# Mapping a helical binder onto a bacterial phosphoesterase

The target is a phosphoesterase from Bacillota, possibly only one domain of the full protein. The binder is a helical miniprotein. Each candidate carried one or more mutations and was compared with the parent, the best design up to that point. Every structure and every outcome here was computed with a structure-prediction model; nothing was measured.

Target sequence: MKVLVISDSHGAVFESHINEIKTHGDYDILIHCGDKYNDAQKFADKLNINTVYQVPGNCDYNVIEKGIIFKEIMGRNVLITHGHIHNVKYNLDALKKFAEENNADVVLFGHTHDQLTEYMDKTLFFNPGSTIFPRKGNGSYGILEFTDNDIKCSVMTLEN

Starting design: SKEEIIAQLRRFGRQFPEEMDEAVEELEAELRDEEISEEEARALFERAIRALRREAEARRARQ

The predicted pose of the binder on its target:
Amino acid sequence: MKVLVISDSHGAVFESHINEIKTHGDYDILIHCGDKYNDAQKFADKLNINTVYQVPGNCDYNVIEKGIIFKEIMGRNVLITHGHIHNVKYNLDALKKFAEENNADVVLFGHTHDQLTEYMDKTLFFNPGSTIFPRKGNGSYGILEFTDNDIKCSVMTLEN
Amino acid sequence: SKEEIIAQLRRFGRQFPEEMDEAVEELEAELRDEEISEEEARALFERAIRALRREAEARRARQ
């Protein structure tokens, strides 16, 4: 099961970025970690993705949808949040504690505009970075491939 | 200063297609973040404006 993970696109749903993302084939699920909530459907429409999971970020005014959601993907409990609720710019302690309390196998988040791929104990923490406003280097997005045995994580860069 | 960087952004933004207005507004908000320095704001602006210019050029080429 191939999952596209995008965060912090900030209204920039660019055809050049769509064309680069398409080069990796089709995707079963789009997960958008916020900033901006409404970007998710725009990406999904252009990429022909029918299953979309999305949360609002700190820049998403007037979005009443839940800021934290859980989805089961290939038997894994996947926690999806922007990260601002758990102050991830400060450190990951609050988010890690919340993930442990909720038995998360995977934590997908954004907010920092910094890429992260790290196992903390047995839980995978993944941040795809920002597609348009990276802290350094190029914009980025994530591809997670779920199998029965493992999860392959890739951070892909976008050409500036 | 950050004000000078934002003034530059606004001048460039007026030349971009209106479909890019949200991205320009979001960049201004990121530049105004009190937790980033002027040096950080200039680095962010230089990286982001390259991507915005590239997309604006691509959109014009499709016309």

The starting binder laid helices 2 and 3 against the target. From helix 2, binder M20 packed on target F14, while A23 sat on A12 and L27 and E30 rested on F133. Binder E22 and E26 both formed salt bridges with target K36, though E22 also lay near the like-charged D39; E26 hydrogen-bonded to H10 as well. From helix 3, binder L44 and A48 covered target F133, and L52 covered F14. Around them, binder R47 hydrogen-bonded to the backbone of target P134 and R135, R54 reached E20, E159 and N160, and E55 packed on F14 while hydrogen-bonding to S16 and the backbone of E15. Binder R62 packed on target E15.

## E22R, E26P

For the candidate with E22R and E26P, predicted binding deteriorated sharply relative to the parent, which was kept. Binder E22 and E26 had both paired with target K36, and E26 had also hydrogen-bonded to H10. The model placed neither replacement reliably. A likely factor is charge: the pair of mutations removed two acids facing a lysine and added an arginine.

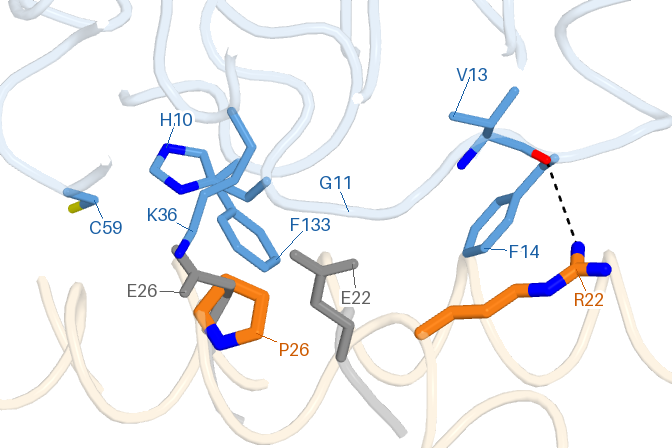
Close-up of E22R and E26P near target H10, K36 and F133, with old side chains in gray, new ones in orange and target residues in blue. These views use one predicted model apiece and draw its polar contacts as dashes; a bond that most other predictions lack is treated as absent in the text.

## A23Y, L27W, R54T

With the parent as the baseline, A23Y, L27W and R54T together were predicted to lower affinity for the target by a large margin, so none was kept. Binder A23 had packed on target A12, L27 on F133, and R54 had bridged to E20 and E159. No dependable arrangement emerged for the new side chains. Two much larger aromatics may have been too bulky for this surface, but the three changes were not separated.

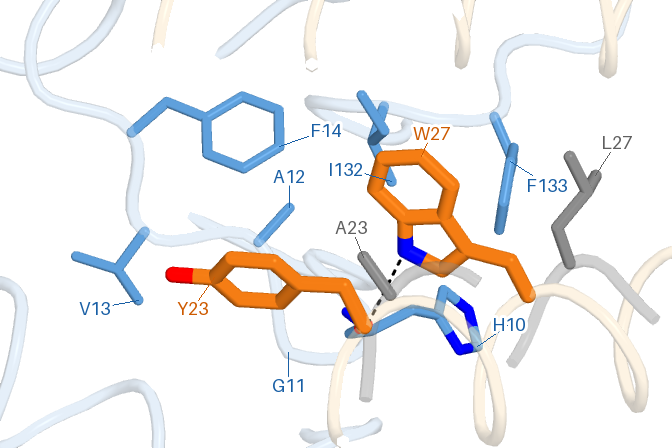
Close-up of A23Y and L27W near target A12, F14 and F133.

## E26D, I36L, A51V

The outcome of E26D, I36L and A51V was a complex predicted to be more stable, and all three entered the parent. Binder D26 kept its predecessor's hydrogen bond to target H10 and salt bridge with K36. L36 only brushed R135, where I36 had touched nothing steadily. V51 packed on target F14, I132 and N160, which A51 had merely grazed. The larger nonpolar V51 may have helped, although some contacts from binder A23, R54 and E55 were lost.

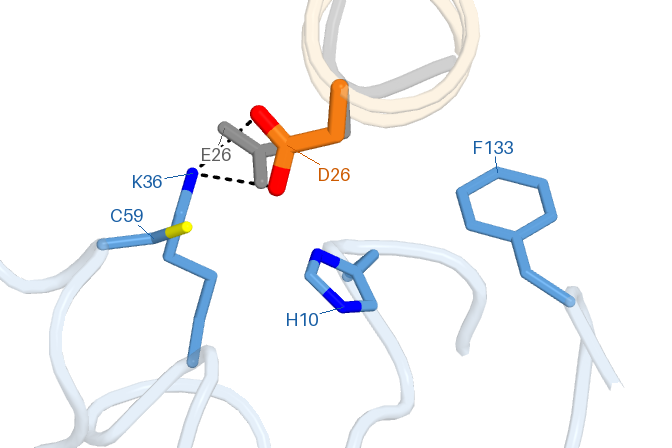
Close-up of E26D near target H10, K36 and F133.

## A23V, E57A, R59L

The thing to know about A23V, E57A and R59L is that together they were predicted to strengthen the interaction with the target; all three were carried forward. Binder A23 had made only light contact with target H10, A12 and F133, whereas V23 packed on A12 and F133. Position 57 touched nothing before or after, and L59 gave up a faint contact with target V13. The extra nonpolar surface of V23 is a plausible contributor.

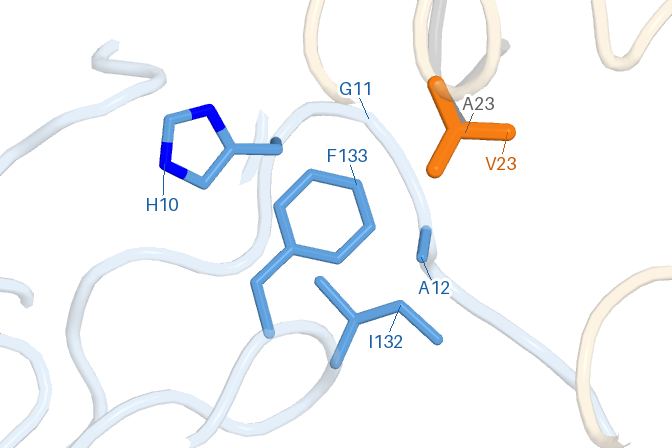
Close-up of A23V near target A12 and F133.

## D26V, L52I

There was reason to expect that D26V with L52I made binding to the target weaker, and the parent stood. Binder V26 packed on target H10 and F133 but lost D26's hydrogen bond to H10 and salt bridge with K36. I52 still packed on F14, as L52 had. Valine carries no charge to pair with the lysine, which may explain the loss. Elsewhere the changes were mixed: binder M20 gained packing on F14, while V23 lost A12.

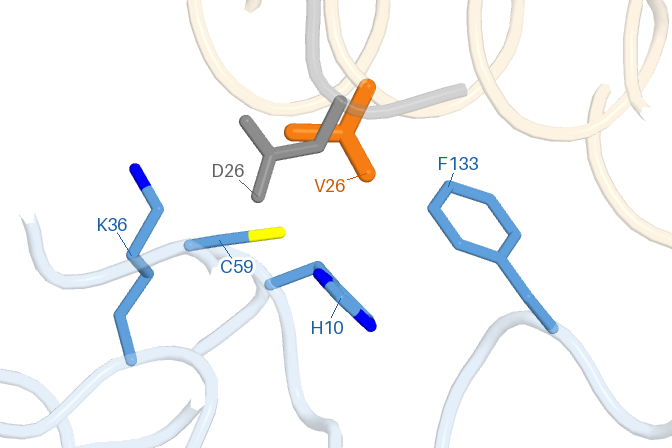
Close-up of D26V near target H10, K36 and F133.

## L27E, R62T

What L27E and R62T produced, where the target was concerned, was predicted binding about equal to the parent's, so neither was adopted. Binder E27 still packed on target F133, as L27 had, but nearby L44 lost its packing there. T62 gave up R62's faint touch on target E15. The retained contact with F133 may have softened the change from a nonpolar to a charged side chain.

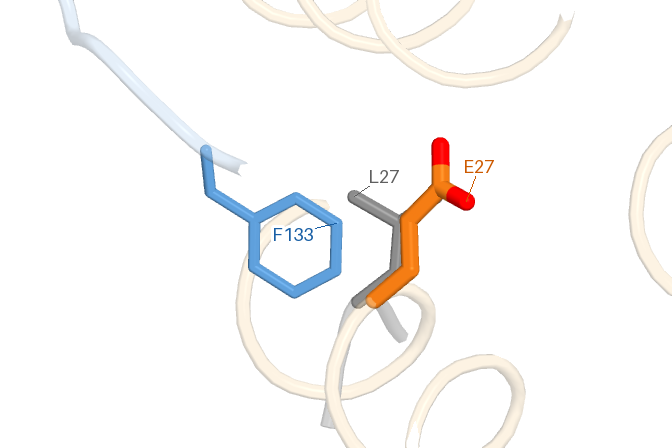
Close-up of L27E near target F133.

## E35D, L36H, R54I

For E35D, L36H and R54I, predicted binding persisted about unchanged relative to the parent, which remained in place. The backbone of binder D35 hydrogen-bonded to target R135, and H36 both packed on and hydrogen-bonded to that arginine. Meanwhile I54 packed on target N160 but lost R54's hydrogen bonds to the backbone of E159 and N160. The new polar contacts may have offset the lost ones.

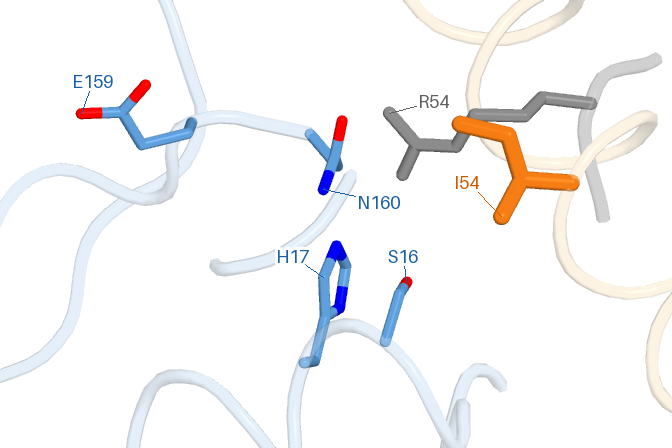
Close-up of R54I near target H17, E159 and N160.

## E30N, R47F, E55Q

With the parent as the baseline, E30N, R47F and E55Q were predicted to lower affinity for the target, and were set aside. Binder N30 kept packing on target F133 but lost H113. F47 packed on I132, P134, N138 and G139, replacing R47's hydrogen bonds to the backbone of P134 and R135. Q55 stayed on F14 without E55's hydrogen bond to S16. Phenylalanine's side chain cannot hydrogen-bond as arginine's does, a possible part of the cost.

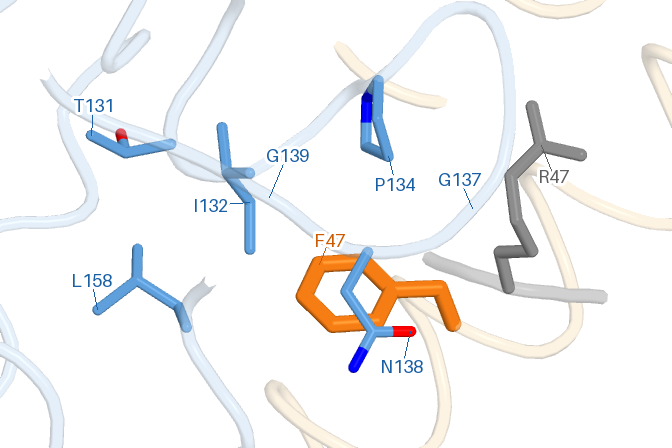
Close-up of R47F near target I132, P134, N138 and G139.

## V23W, D26Q, L44M

The outcome of V23W, D26Q and L44M was a complex predicted to be far less stable, and the parent was retained. Binder W23 packed on target G11, A12 and F14 but left F133. Q26 kept D26's hydrogen bond to H10 but not its salt bridge with K36. M44 moved from F133 to R135. Glutamine is neutral, so losing the charge pair may have contributed.

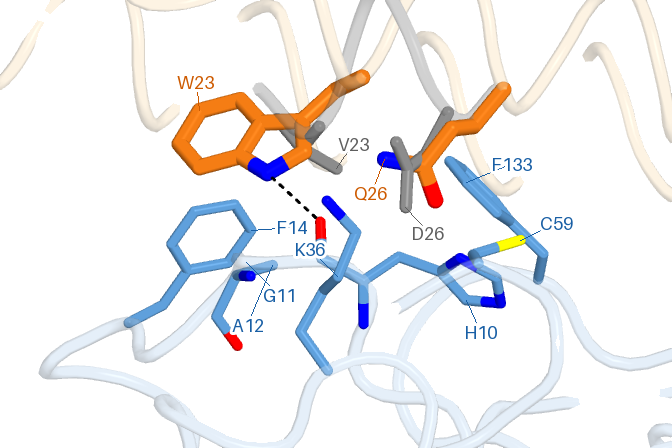
Close-up of V23W and D26Q near target H10, A12, F14 and K36.

## E18P, L52I

The thing to know about E18P and L52I is that the pair was predicted to strengthen the interaction with the target, and both joined the parent. Binder position 18 had no steady target contact before or after, and I52 packed on target F14 just as L52 had. Elsewhere, binder M20 gained packing on F14, and E55 regained its hydrogen bond to the backbone of E15. The contacts at the mutated positions do not explain the gain.

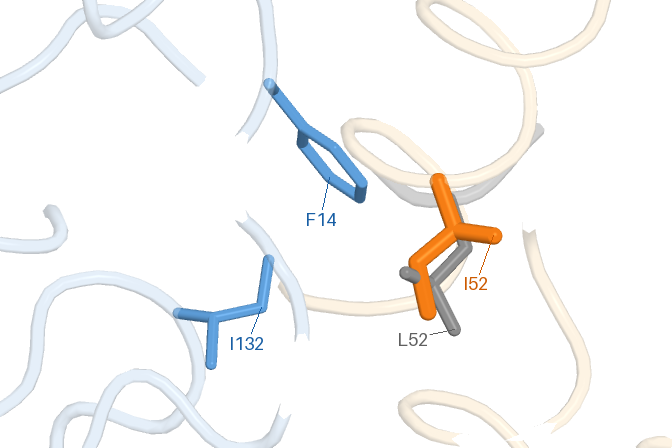
Close-up of L52I near target F14 and I132.

## D26H, L44V, E55I

There was reason to expect that D26H, L44V and E55I made binding to the target much weaker, and the parent was unchanged. Binder D26 had bonded to target H10 and K36, L44 had packed on F133, and E55 had held F14, E15 and S16. None of the replacements settled into a trustworthy position. Losing two acids, one of them paired with a lysine, may have mattered.

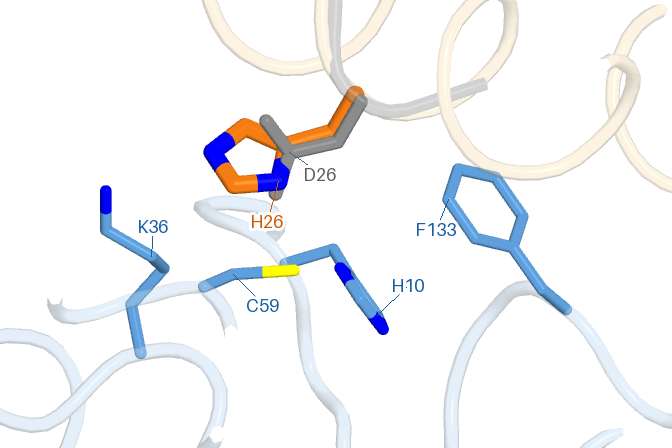
Close-up of D26H near target H10, K36 and F133.

## V23Q, R47W

What V23Q and R47W produced, where the target was concerned, was weaker predicted binding, so the parent carried on. Binder Q23 hydrogen-bonded to the backbone of target H10 and G11 but no longer packed on F133. W47 spread over P134, N138, G139, L158, E159 and N160, yet replaced R47's hydrogen bonds to the backbone of P134, R135 and G137 with one to I132. Binder I52 also lost F14. Broader contact did not bring a better prediction, perhaps because those polar links were lost.

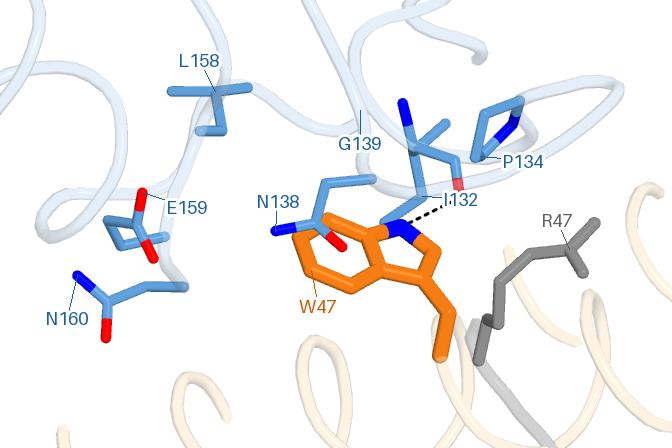
Close-up of R47W near target P134, N138, L158 and N160.

## E30L, R50H, E55S

For E30L, R50H and E55S, predicted binding deteriorated relative to the parent, which was kept. Binder L30 packed on target H113 as well as F133. H50 lost R50's light touch on N160. S55 still packed on F14 but lost E55's hydrogen bonds to S16 and the backbone of E15. Serine is smaller and uncharged, which may account for some of the decline.

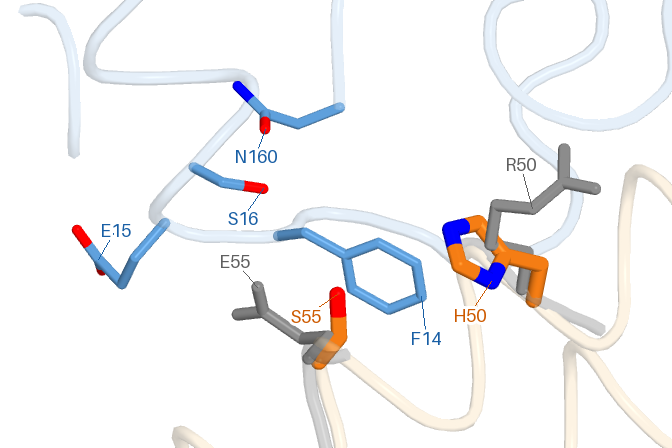
Close-up of E55S and R50H near target F14, E15, S16 and N160.

## R47K, I52M, R54A

With the parent as the baseline, R47K, I52M and R54A were predicted to lower affinity for the target, and none was carried forward. Binder K47 hydrogen-bonded to target N138 but lost R47's links to the backbone of P134, R135 and G137. M52 still packed on F14. A54 made no steady contact, whereas R54 had hydrogen-bonded to the backbone of E159 and N160. Alanine's small nonpolar side chain cannot replace those bonds, a likely contributor.

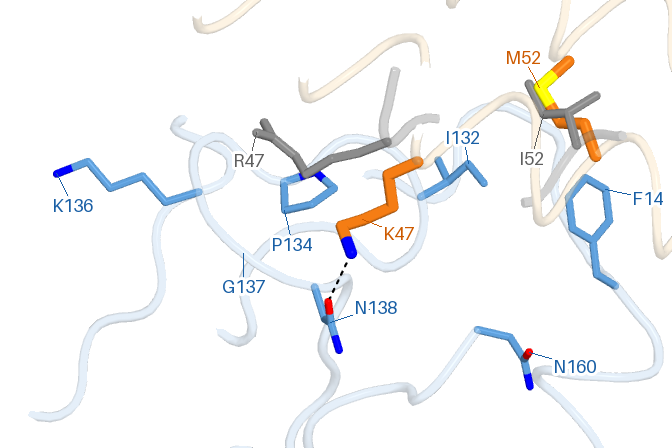
Close-up of R47K and I52M near target F14, P134, G137 and N138.

## L27Y, E30Y, E55L

The outcome of L27Y, E30Y and E55L was a complex predicted to be far less stable, with the binder shifted on the target; the parent held. Binder Y27 hydrogen-bonded to the backbone of target H10, and Y30 to H113, while both packed on F133. L55 packed on A12 and F14 but lost E55's bonds to E15 and S16. Binder M20 also lost F14. Nonpolar leucine cannot restore E55's polar links, which may be one factor.

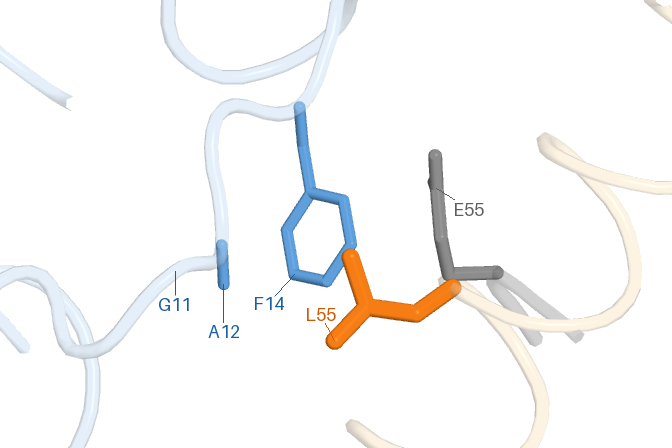
Close-up of E55L near target G11, A12 and F14, with the old binder laid onto the new pose.

## D26L, E55L

The thing to know about D26L and E55L is that together they were predicted to weaken the interaction with the target severely, so the parent stayed. Binder D26 had bonded to target H10 and K36, and E55 to E15 and S16. The model found no reliable placement for either leucine. Swapping two acids for nonpolar side chains probably cost polar contacts, but the pair cannot be divided.

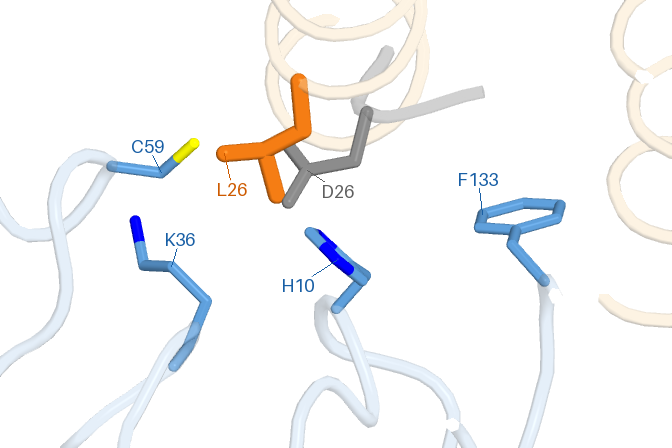
Close-up of D26L near target H10, K36 and F133.

## The best design

The overall best was the parent established by E18P and L52I, which also carried A23V, E26D, I36L, A51V, E57A and R59L. Its binding was predicted to be far better than the starting design's.

Best design: SKEEIIAQLRRFGRQFPPEMDEVVEDLEAELRDEELSEEEARALFERAIRVIRREAAALRARQ

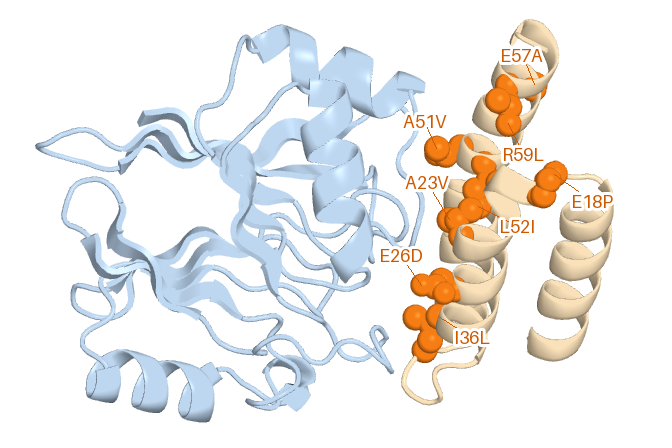
The whole final complex, with the target in pale blue, the binder in pale orange and the side chains that differ from the start as orange spheres.

## What this target wants from a binder

The predictions favor a nonpolar core with polar contacts around it. Target F14 and F133 anchor that core. Binder M20, V51 and I52 pack on F14, and V23, L27, L44 and A48 on F133. Position 23 appears to suit a modest nonpolar side chain: valine arrived with a gain, while tyrosine, tryptophan and glutamine all came in losing sets. Position 27 is less clear, since glutamate came with little change but tryptophan and tyrosine with large losses.

At position 26, a short acid looks best, bonding to target H10 and K36. Proline, valine, glutamine, histidine and leucine all accompanied losses. Glutamate at 55 also looks worth keeping, as glutamine, isoleucine, serine and leucine each appeared in weaker candidates. So does arginine at 47, where phenylalanine, tryptophan and lysine did no better. Arginine at 54 makes useful contacts but may be replaceable, because isoleucine came with no clear change.

What to avoid, then, is bulky aromatics at position 23, loss of the acid facing K36, and trading R47's or E55's hydrogen bonds for packing alone. Most mutations were tested in groups, so these are leanings rather than proven rules for single positions.